The target is a class I SAM-dependent methyltransferase from Thalassolituus.

Target sequence: MSEWDAYADQWDSDERVIHYSQQAYQSLTQAINCDGLTILDFGCGTGRLTELLHPQAKRIVAVDSSEKMIGVLAAKNLPKAEPLAIGLNSSNSQPMHNTFDLIVASSVCAFLPDYQASLVLFRQLLKPQGYFVQWDWQKEAGDPAPGFTAEEIQAAFDQCLFKTISLQQAFTMQQGEDEVPVIMGIAQKRDQTGGCL

Starting nanobody, numbered sequentially along the chain: EVQLQASGGGFVQPGGSLRLSCAASGATTRIGIIGWFRQAPGKEREFVSAITTDSTGKHYYADSVKGRFTISRDNSKNTVYLQMNSLRAEDTATYYCAWRGLIIFSRKWDYWGQGTQVTVSS

Structure prediction before any mutation:
Amino acid sequence: MSEWDAYADQWDSDERVIHYSQQAYQSLTQAINCDGLTILDFGCGTGRLTELLHPQAKRIVAVDSSEKMIGVLAAKNLPKAEPLAIGLNSSNSQPMHNTFDLIVASSVCAFLPDYQASLVLFRQLLKPQGYFVQWDWQKEAGDPAPGFTAEEIQAAFDQCLFKTISLQQAFTMQQGEDEVPVIMGIAQKRDQTGGCL
Amino acid sequence: EVQLQASGGGFVQPGGSLRLSCAASGATTRIGIIGWFRQAPGKEREFVSAITTDSTGKHYYADSVKGRFTISRDNSKNTVYLQMNSLRAEDTATYYCAWRGLIIFSRKWDYWGQGTQVTVSS
């Protein structure tokens, strides 16, 4: 049982969640033509980004370890989406190697137990020249919160044999009187063999 | 509503150890962060350490306490511990625990416990 299950029933009705997903979608499609792509939505939650991509994608595999989150997505009845309640890892992902044109991870990477191991996995799942995109809360160095500095993302992309295409603030979210930046990292799988492990 | 109870303070000689506890109840069973802060007389409240309440248990330390303090969480009891070793006079302060939720919902430390006094003196 995922600790995220408790959020599933109200997630899609929260205006902040709705706005975040809309901004992530807009920033993605401004940078990458998603028409006809086979996409992995990693840590998809209730599938808000999957819904937004669905009309133009060829196929979306949408994974989340929360059974309740995936249940919400499945109820949306999206013919090109394949919702899977699974914690995807190297031991259960072999059938999906070299499958995806694009992997998206919206507000997920900061909650992974091993971010670099996940990047190694994503590289294996991507087709040659495929793209990985992440959105995360941008933080200052030393800030005690889930999120990333640009430097942390850049170092991880380099170590895991990704070419950084873009690494910049994509939008902000209003939090009371504060604006909280969201960093978007776009990386491309390089053709060379080897890994960061 | 979140309620936090800090305990475990006391008097200790330099080089000694103390263990603080922060017991949480109410909405703190949701995903968030529990943190320790301290405030010495006449000084600003400062961050000490924090731990996430999800299954990854990611933890953070201020530079001044790295290597001396260890934060941990009892998953079954909604209690966070701060083990303070190699204590120094400069660690003398009132220690507070605080909670905040997911950043999308709030960036502030929304809930604070009552403080527990730590005094390091020969």
């Amino acid at each position: 049982m995922s600790e995220w299950d408790a959020y599933a029933d109200q997630w899609d009705s929260d205006e902040r969640v709705i706005h975040y997903s809309q901004q992530a979608y807009q920033s993605l499609t401004q940078a990458i033509n998603c028409d006809g792509l086979t996409i992995l939505d990693f840590g998809c939650g209730t599938g808000r980004l999957t819904e937004l991509l669905h009309p133009q994608a060829k196929r979306i595999v949408a994974v989340d370890s929360s059974e309740k989150m995936i249940g919400v997505l499945a109820a949306k009845n999206l013919p090109k989406a394949e919702p899977l309640a699974i914690g995807l890892n190297s031991s259960n992902s072999q059938p999906m190697h070299n499958t995806f044109d694009l992997i998206v991870a919206s507000s997920v990477c900061a909650f992974l137990p091993d971010y670099q191991a996940s990047l190694v996995l994503f590289r294996q799942l991507l087709k040659p020249q495929g793209y990985f995109v992440q959105w995360d809360w941008q933080k200052e160095a030393g800030d005690p919160a889930p999120g990333f500095t640009a430097e942390e993302i850049q170092a991880a992309f380099d170590q895991c044999l990704f070419k950084t295409i873009s690494l910049q603030q994509a939008f902000t979210m209003q939090q009371g009187e504060d604006e909280v930046p969201v960093i978007m990292g776009i990386a491309q799988k390089r053709d060379q063999t080897g890994g960061c492990l | 509503e979140v309620q936090l109870q800090a305990s475990g303070g006391g008097f200790v000689q330099p080089g000694g150890s103390l263990r603080l506890s922060c017991a949480a109840s109410g909405a703190t069973t949701r995903i968030g962060i529990i943190g320790w802060f301290r405030q010495a007389p006449g000084k600003e409240r400062e961050f000490v350490s924090a731990i996430t309440t999800d299954s990854t248990g990611k933890h953070y330390y201020a530079d001044s306490v790295k290597g001396r303090f260890t934060i941990s969480r009892d998953n079954s009891k909604n209690t966070v511990y701060l083990q303070m070793n190699s204590l120094r006079a400069e660690d003398t302060a009132t220690y507070y625990c605080a909670w905040r939720g997911l950043i999308i919902f709030s960036r502030k430390w929304d809930y604070w416990g009552q403080g527990t006094q730590v005094t390091v003196s020969s």

All structures and outcomes here are computed predictions, and none has been tested experimentally.

## Step 1: T29G

With T29G, the binder is expected to bind more tightly. In CDR1, T29 has no lasting contact, whereas G29 grazes target E3, A6 and Y7, and binder R30 comes off Y7. Such light contacts explain little, though glycine may let the loop settle more easily. T29G enters the working design.

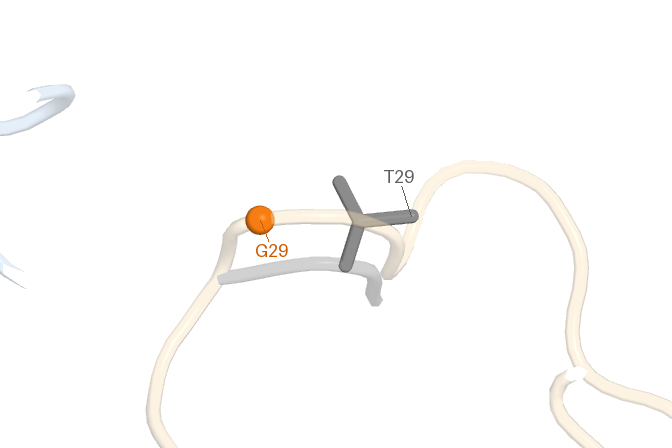
T29G, with the old residue in gray laid onto the new pose in orange; target residues, blue in other close-ups, are too distant to draw. Throughout, dashed lines are the polar contacts of just the one model drawn; the text goes by what most predictions agree on, which may be fewer bonds.

## Step 2: L102D

Variant L102D is modelled as a severely compromised binder. In CDR3, L102 sits against target W4, Y7, W11 and F111, while aspartate forms a salt bridge with target R16 instead. That ion pair probably cannot repay the loss of leucine from an aromatic patch, so L102 stays.

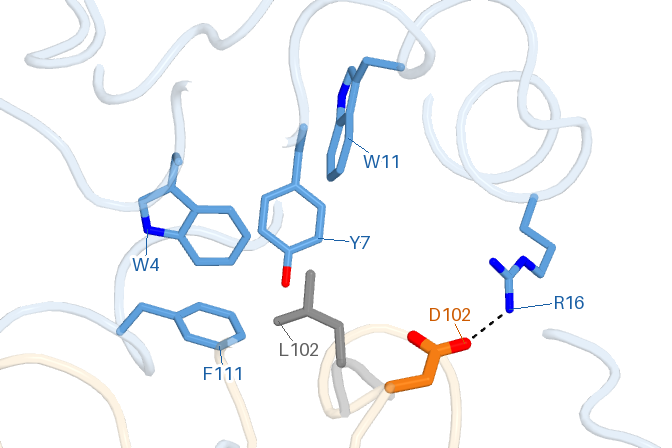
L102D with target W4, Y7, W11, R16 and F111.

## Step 3: I103V

If I103V is made, predicted binding is comparable. Both side chains rest on target W137, and this CDR3 position keeps its backbone hydrogen bond to target Q175. Isoleucine's extra carbon seems dispensable, but the working design is unchanged.

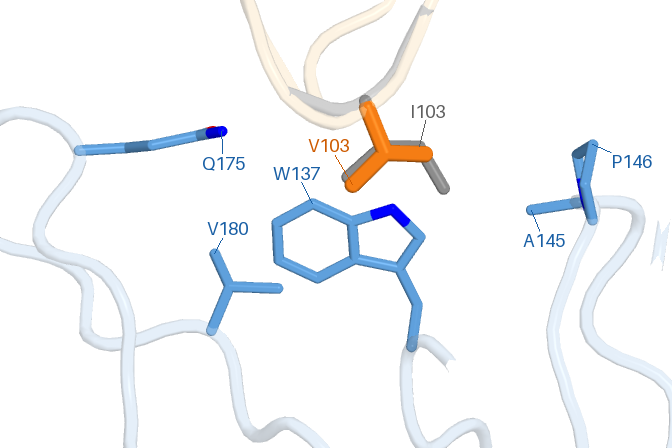
I103V with target W137 and Q175.

## Step 4: G29T, G101D and I103L

Together, G29T, G101D and I103L appear inconsequential for predicted binding. Neither T29 nor D101 in CDR3 holds a contact, while residue 103 moves from target W137 and Q175 to W4, Y7 and W11. Since the set reverses step 1, gains and losses may be cancelling. It is not kept.

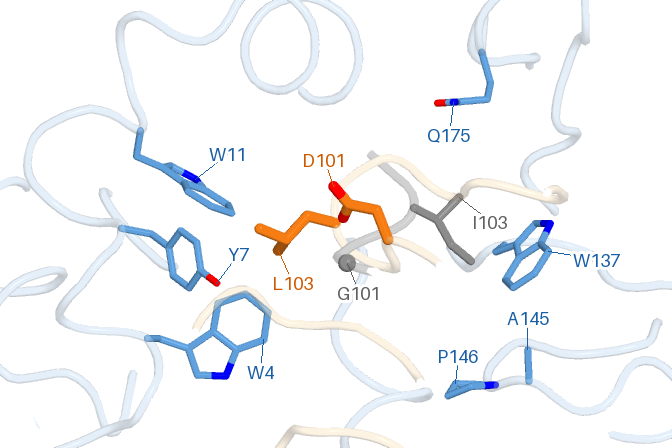
I103L and G101D with target W4, Y7, W11, W137 and Q175.

## Step 5: D54R

With D54R, the binder is expected to bind much less tightly. D54 in CDR2 lies near target E3, so reversing its charge looks attractive on paper. Yet the variant cannot be placed reliably on the target, leaving no contacts to explain the loss.

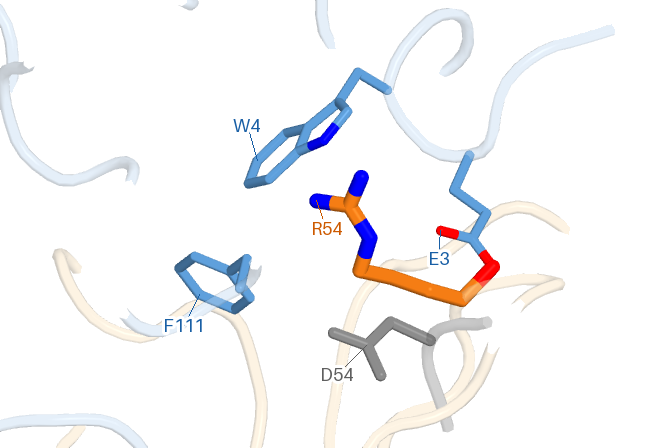
D54R with target E3, W4 and F111.

## Step 6: S106Q

Variant S106Q is predicted to be a far weaker binder. S106 in CDR3 only brushes target Q175, and with glutamine no dependable binding mode emerges. The loop may need a small residue here, although the contacts cannot establish that.

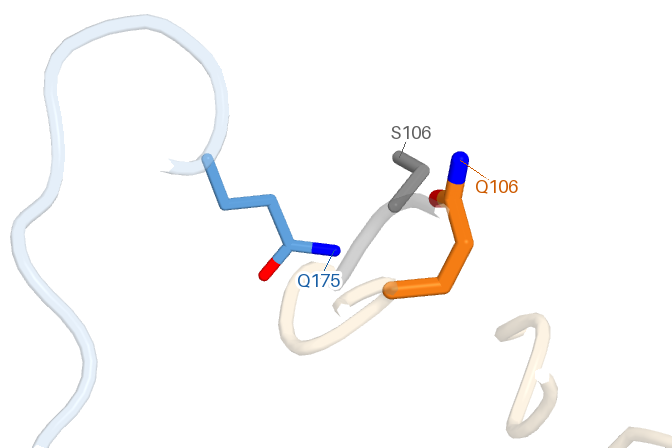
S106Q with target Q175.

## Step 7: T56R

If T56R is made, binding is expected to be much poorer. T56 in CDR2 leans on target P113. Arginine instead reaches target F111 and L112 and hydrogen-bonds to the A110 backbone, while binder Y60 loses its bond to the target A145 backbone. These exchanges do not obviously account for so large a drop.

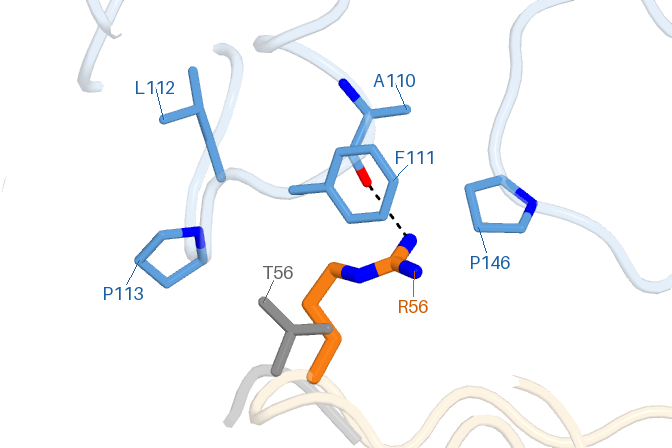
T56R with target A110, F111, L112 and P113.

## Step 8: S55D

S55D appears strongly detrimental to predicted binding. S55 in CDR2 hydrogen-bonds to target E3 through both backbone and side chain, whereas the variant has no trustworthy bound structure. Replacing a hydroxyl donor with a carboxylate plausibly repels E3, especially with binder D54 next door.

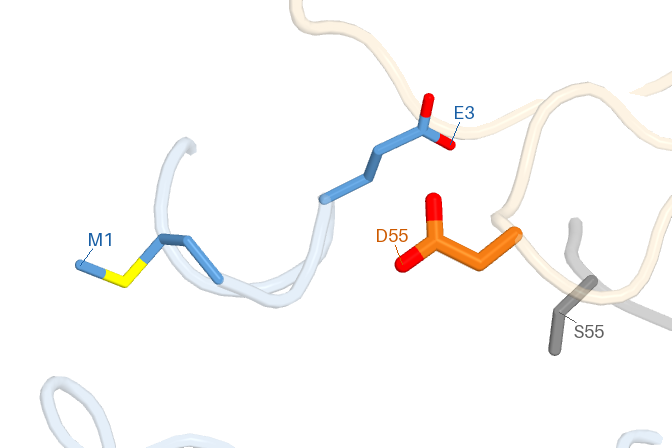
S55D with target M1 and E3.

## Step 9: I31M, I103Q and I104K

With I31M, I103Q and I104K, the binder is expected to bind far less tightly. In the working design, I31 in CDR1 covers target E3, W4 and Y7, I103 meets W137, and I104 meets R16, V17, Y20 and W137. The variant's placement is uncertain. Polar residues in CDR3 may spoil this packing, but no single substitution can be blamed.

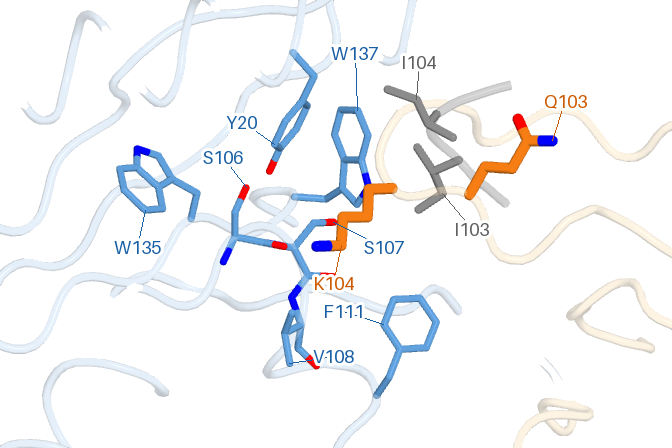
I104K and I103Q laid onto the earlier pose, with target Y20, F111, W135 and W137.

## Step 10: L102W

Variant L102W is modelled as a badly impaired binder. Leucine fits against target W4, Y7, W11 and F111, but tryptophan yields no convincing complex. Taken with L102D, this suggests that the site needs both nonpolar character and moderate size.

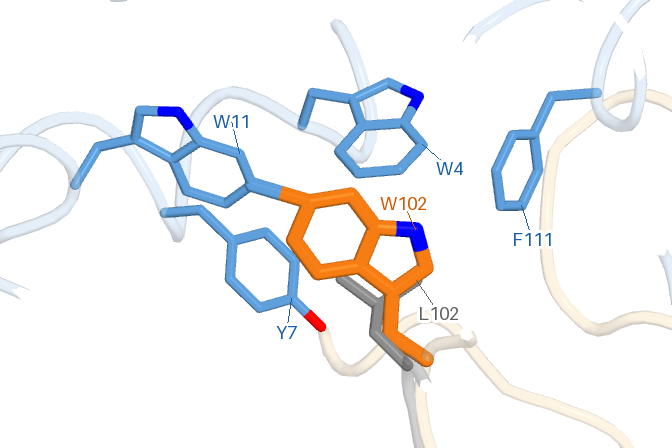
L102W with target W4, Y7, W11 and F111.

## Step 11: D54V

If D54V is made, predicted binding is poorer. Valine removes the like-charge pairing with target E3 and makes only glancing contact there. Both replacements for D54 lose ground, so aspartate may support the shape of CDR2 in a way the contacts do not show.

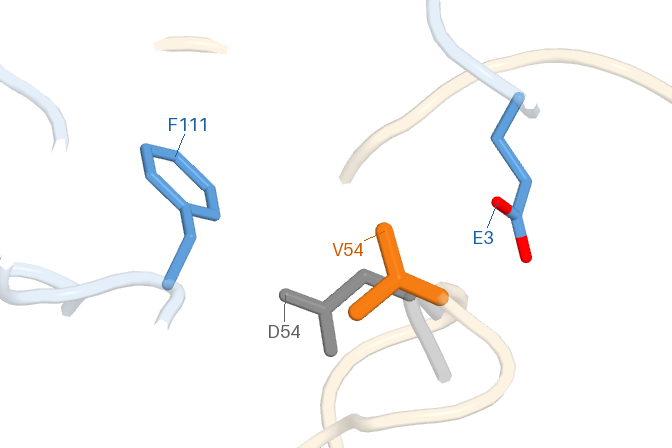
D54V with target E3 and F111.

## Step 12: I103F

I103F appears detrimental to modelled binding. Phenylalanine retains the packing against target W137 and the backbone bond to Q175, so the contacts offer no explanation. Since valine is tolerated, the ring may simply be too bulky. The working design still carries only T29G.

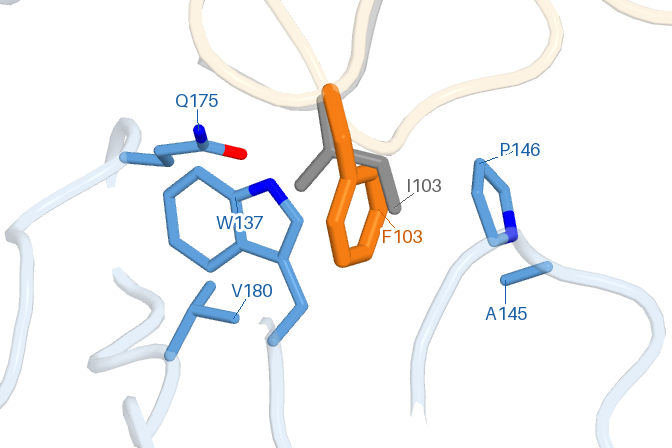
I103F with target W137 and Q175.

## Step 13: I104F

With I104F, the binder is expected to bind more tightly. Phenylalanine keeps target R16 and V17, gives up Y20 and W137, and adds a backbone hydrogen bond to Q175. Binder T52, Y60 and L102 all gain contact with target P146.

CDR3 also rearranges. L102 leaves target W4 and Y7, I103 now lies against W4, Y7 and W11, and F105, which began beside Y7 and W11, sits on W137 and V180. The benefit may come from this wider repacking as much as from the ring itself. I104F is carried forward.

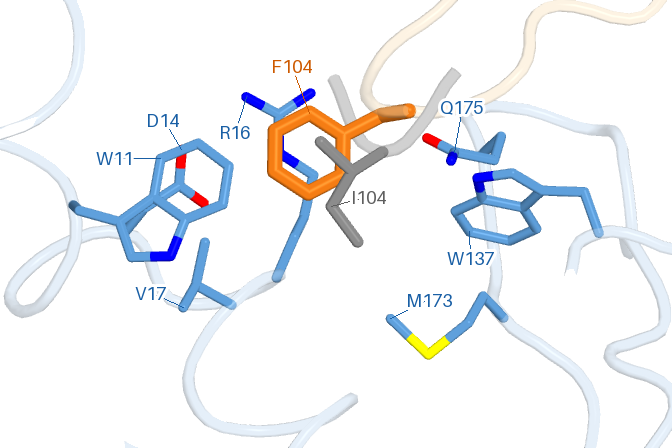
I104F with target R16, V17, W137 and Q175.

## Step 14: R107H

Variant R107H is predicted to be a weaker binder. Either residue at this CDR3 position touches target D178 and V180. Histidine is shorter and mostly neutral, so it may complement this acidic stretch less well. R107 stays.

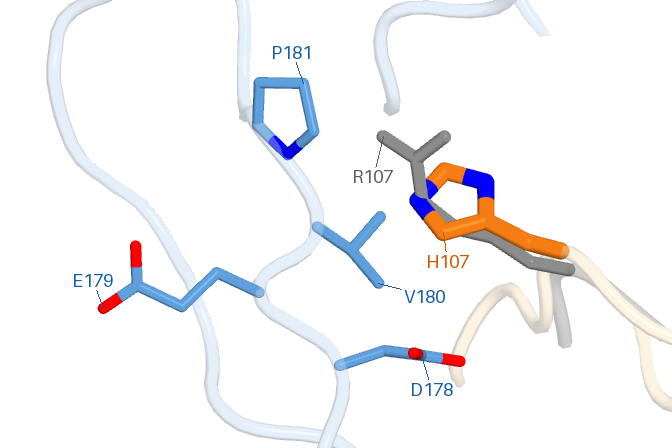
R107H with target D178, E179, V180 and P181.

## Step 15: G101D, I103V and F105Y

If G101D, I103V and F105Y are made together, binding is expected to be better. Y105 keeps the ring against target W137 and V180 and adds a hydrogen bond to D143. V103 holds on to target W4, Y7 and W11 but lacks isoleucine's backbone bond to W137, and residue 101 still makes no stable contact.

The new hydroxyl is a tempting explanation, but F105Y is never tried alone, and the neutral result for I103V comes from a different loop arrangement. All three join the working design.

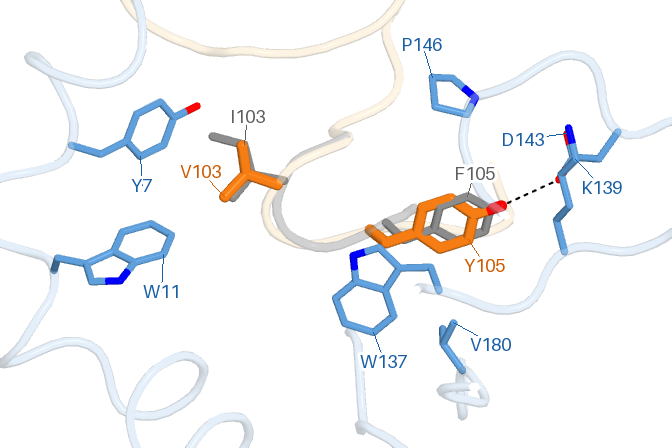
F105Y and I103V with target Y7, W11, W137, D143 and V180.

## Step 16: I33W

I33W appears very harmful to predicted binding. I33 in CDR1 touches target A145, while tryptophan spreads across P144, A145 and P146. Binder framework residue Y60 loses A145 and P146, suggesting that the indole crowds out a useful neighbour. I33 is retained.

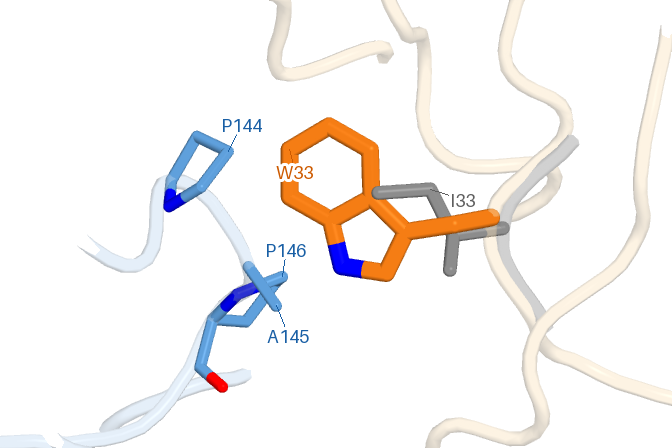
I33W with target P144, A145 and P146.

## What the target favors

The best design is the one from step 15, carrying T29G, G101D, I103V, I104F and F105Y. It is predicted to bind far better than the starting nanobody, with a confidently modelled interface.

Final sequence: EVQLQASGGGFVQPGGSLRLSCAASGATGRIGIIGWFRQAPGKEREFVSAITTDSTGKHYYADSVKGRFTISRDNSKNTVYLQMNSLRAEDTATYYCAWRDLVFYSRKWDYWGQGTQVTVSS

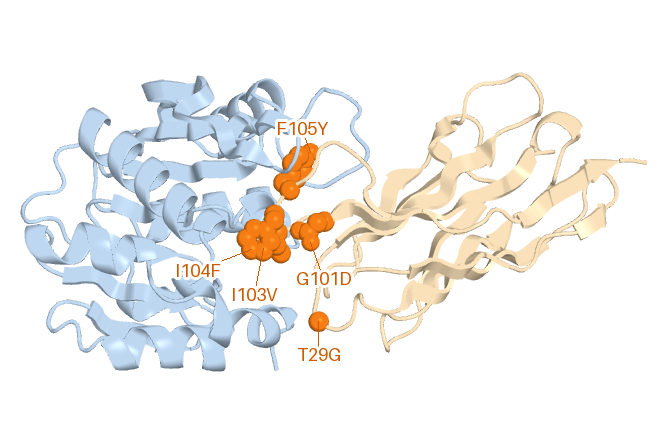
The final complex, with the target in pale blue, the binder in pale orange and the substituted side chains as orange spheres.

The predictions favor modest aliphatic side chains at binder positions 31, 102 and 103, which together cover the target's aromatic W4, Y7, W11 and F111. Rings suit the next two positions, with F104 against target W11, D14, R16 and V17, and Y105 against W137 and V180. Binder I33, F47, T52 and Y60 share the target's P144 to P146 loop.

The favored polar contacts run from binder S55 to target E3, from K58 to the A110 and L112 backbone, and from R100 and Y105 to D143. The predictions also prefer keeping binder G29, D54, T56, S106 and R107, however limited their contacts look. They argue against an acid at 55 or 102, tryptophan at 33 or 102, and phenylalanine at 103.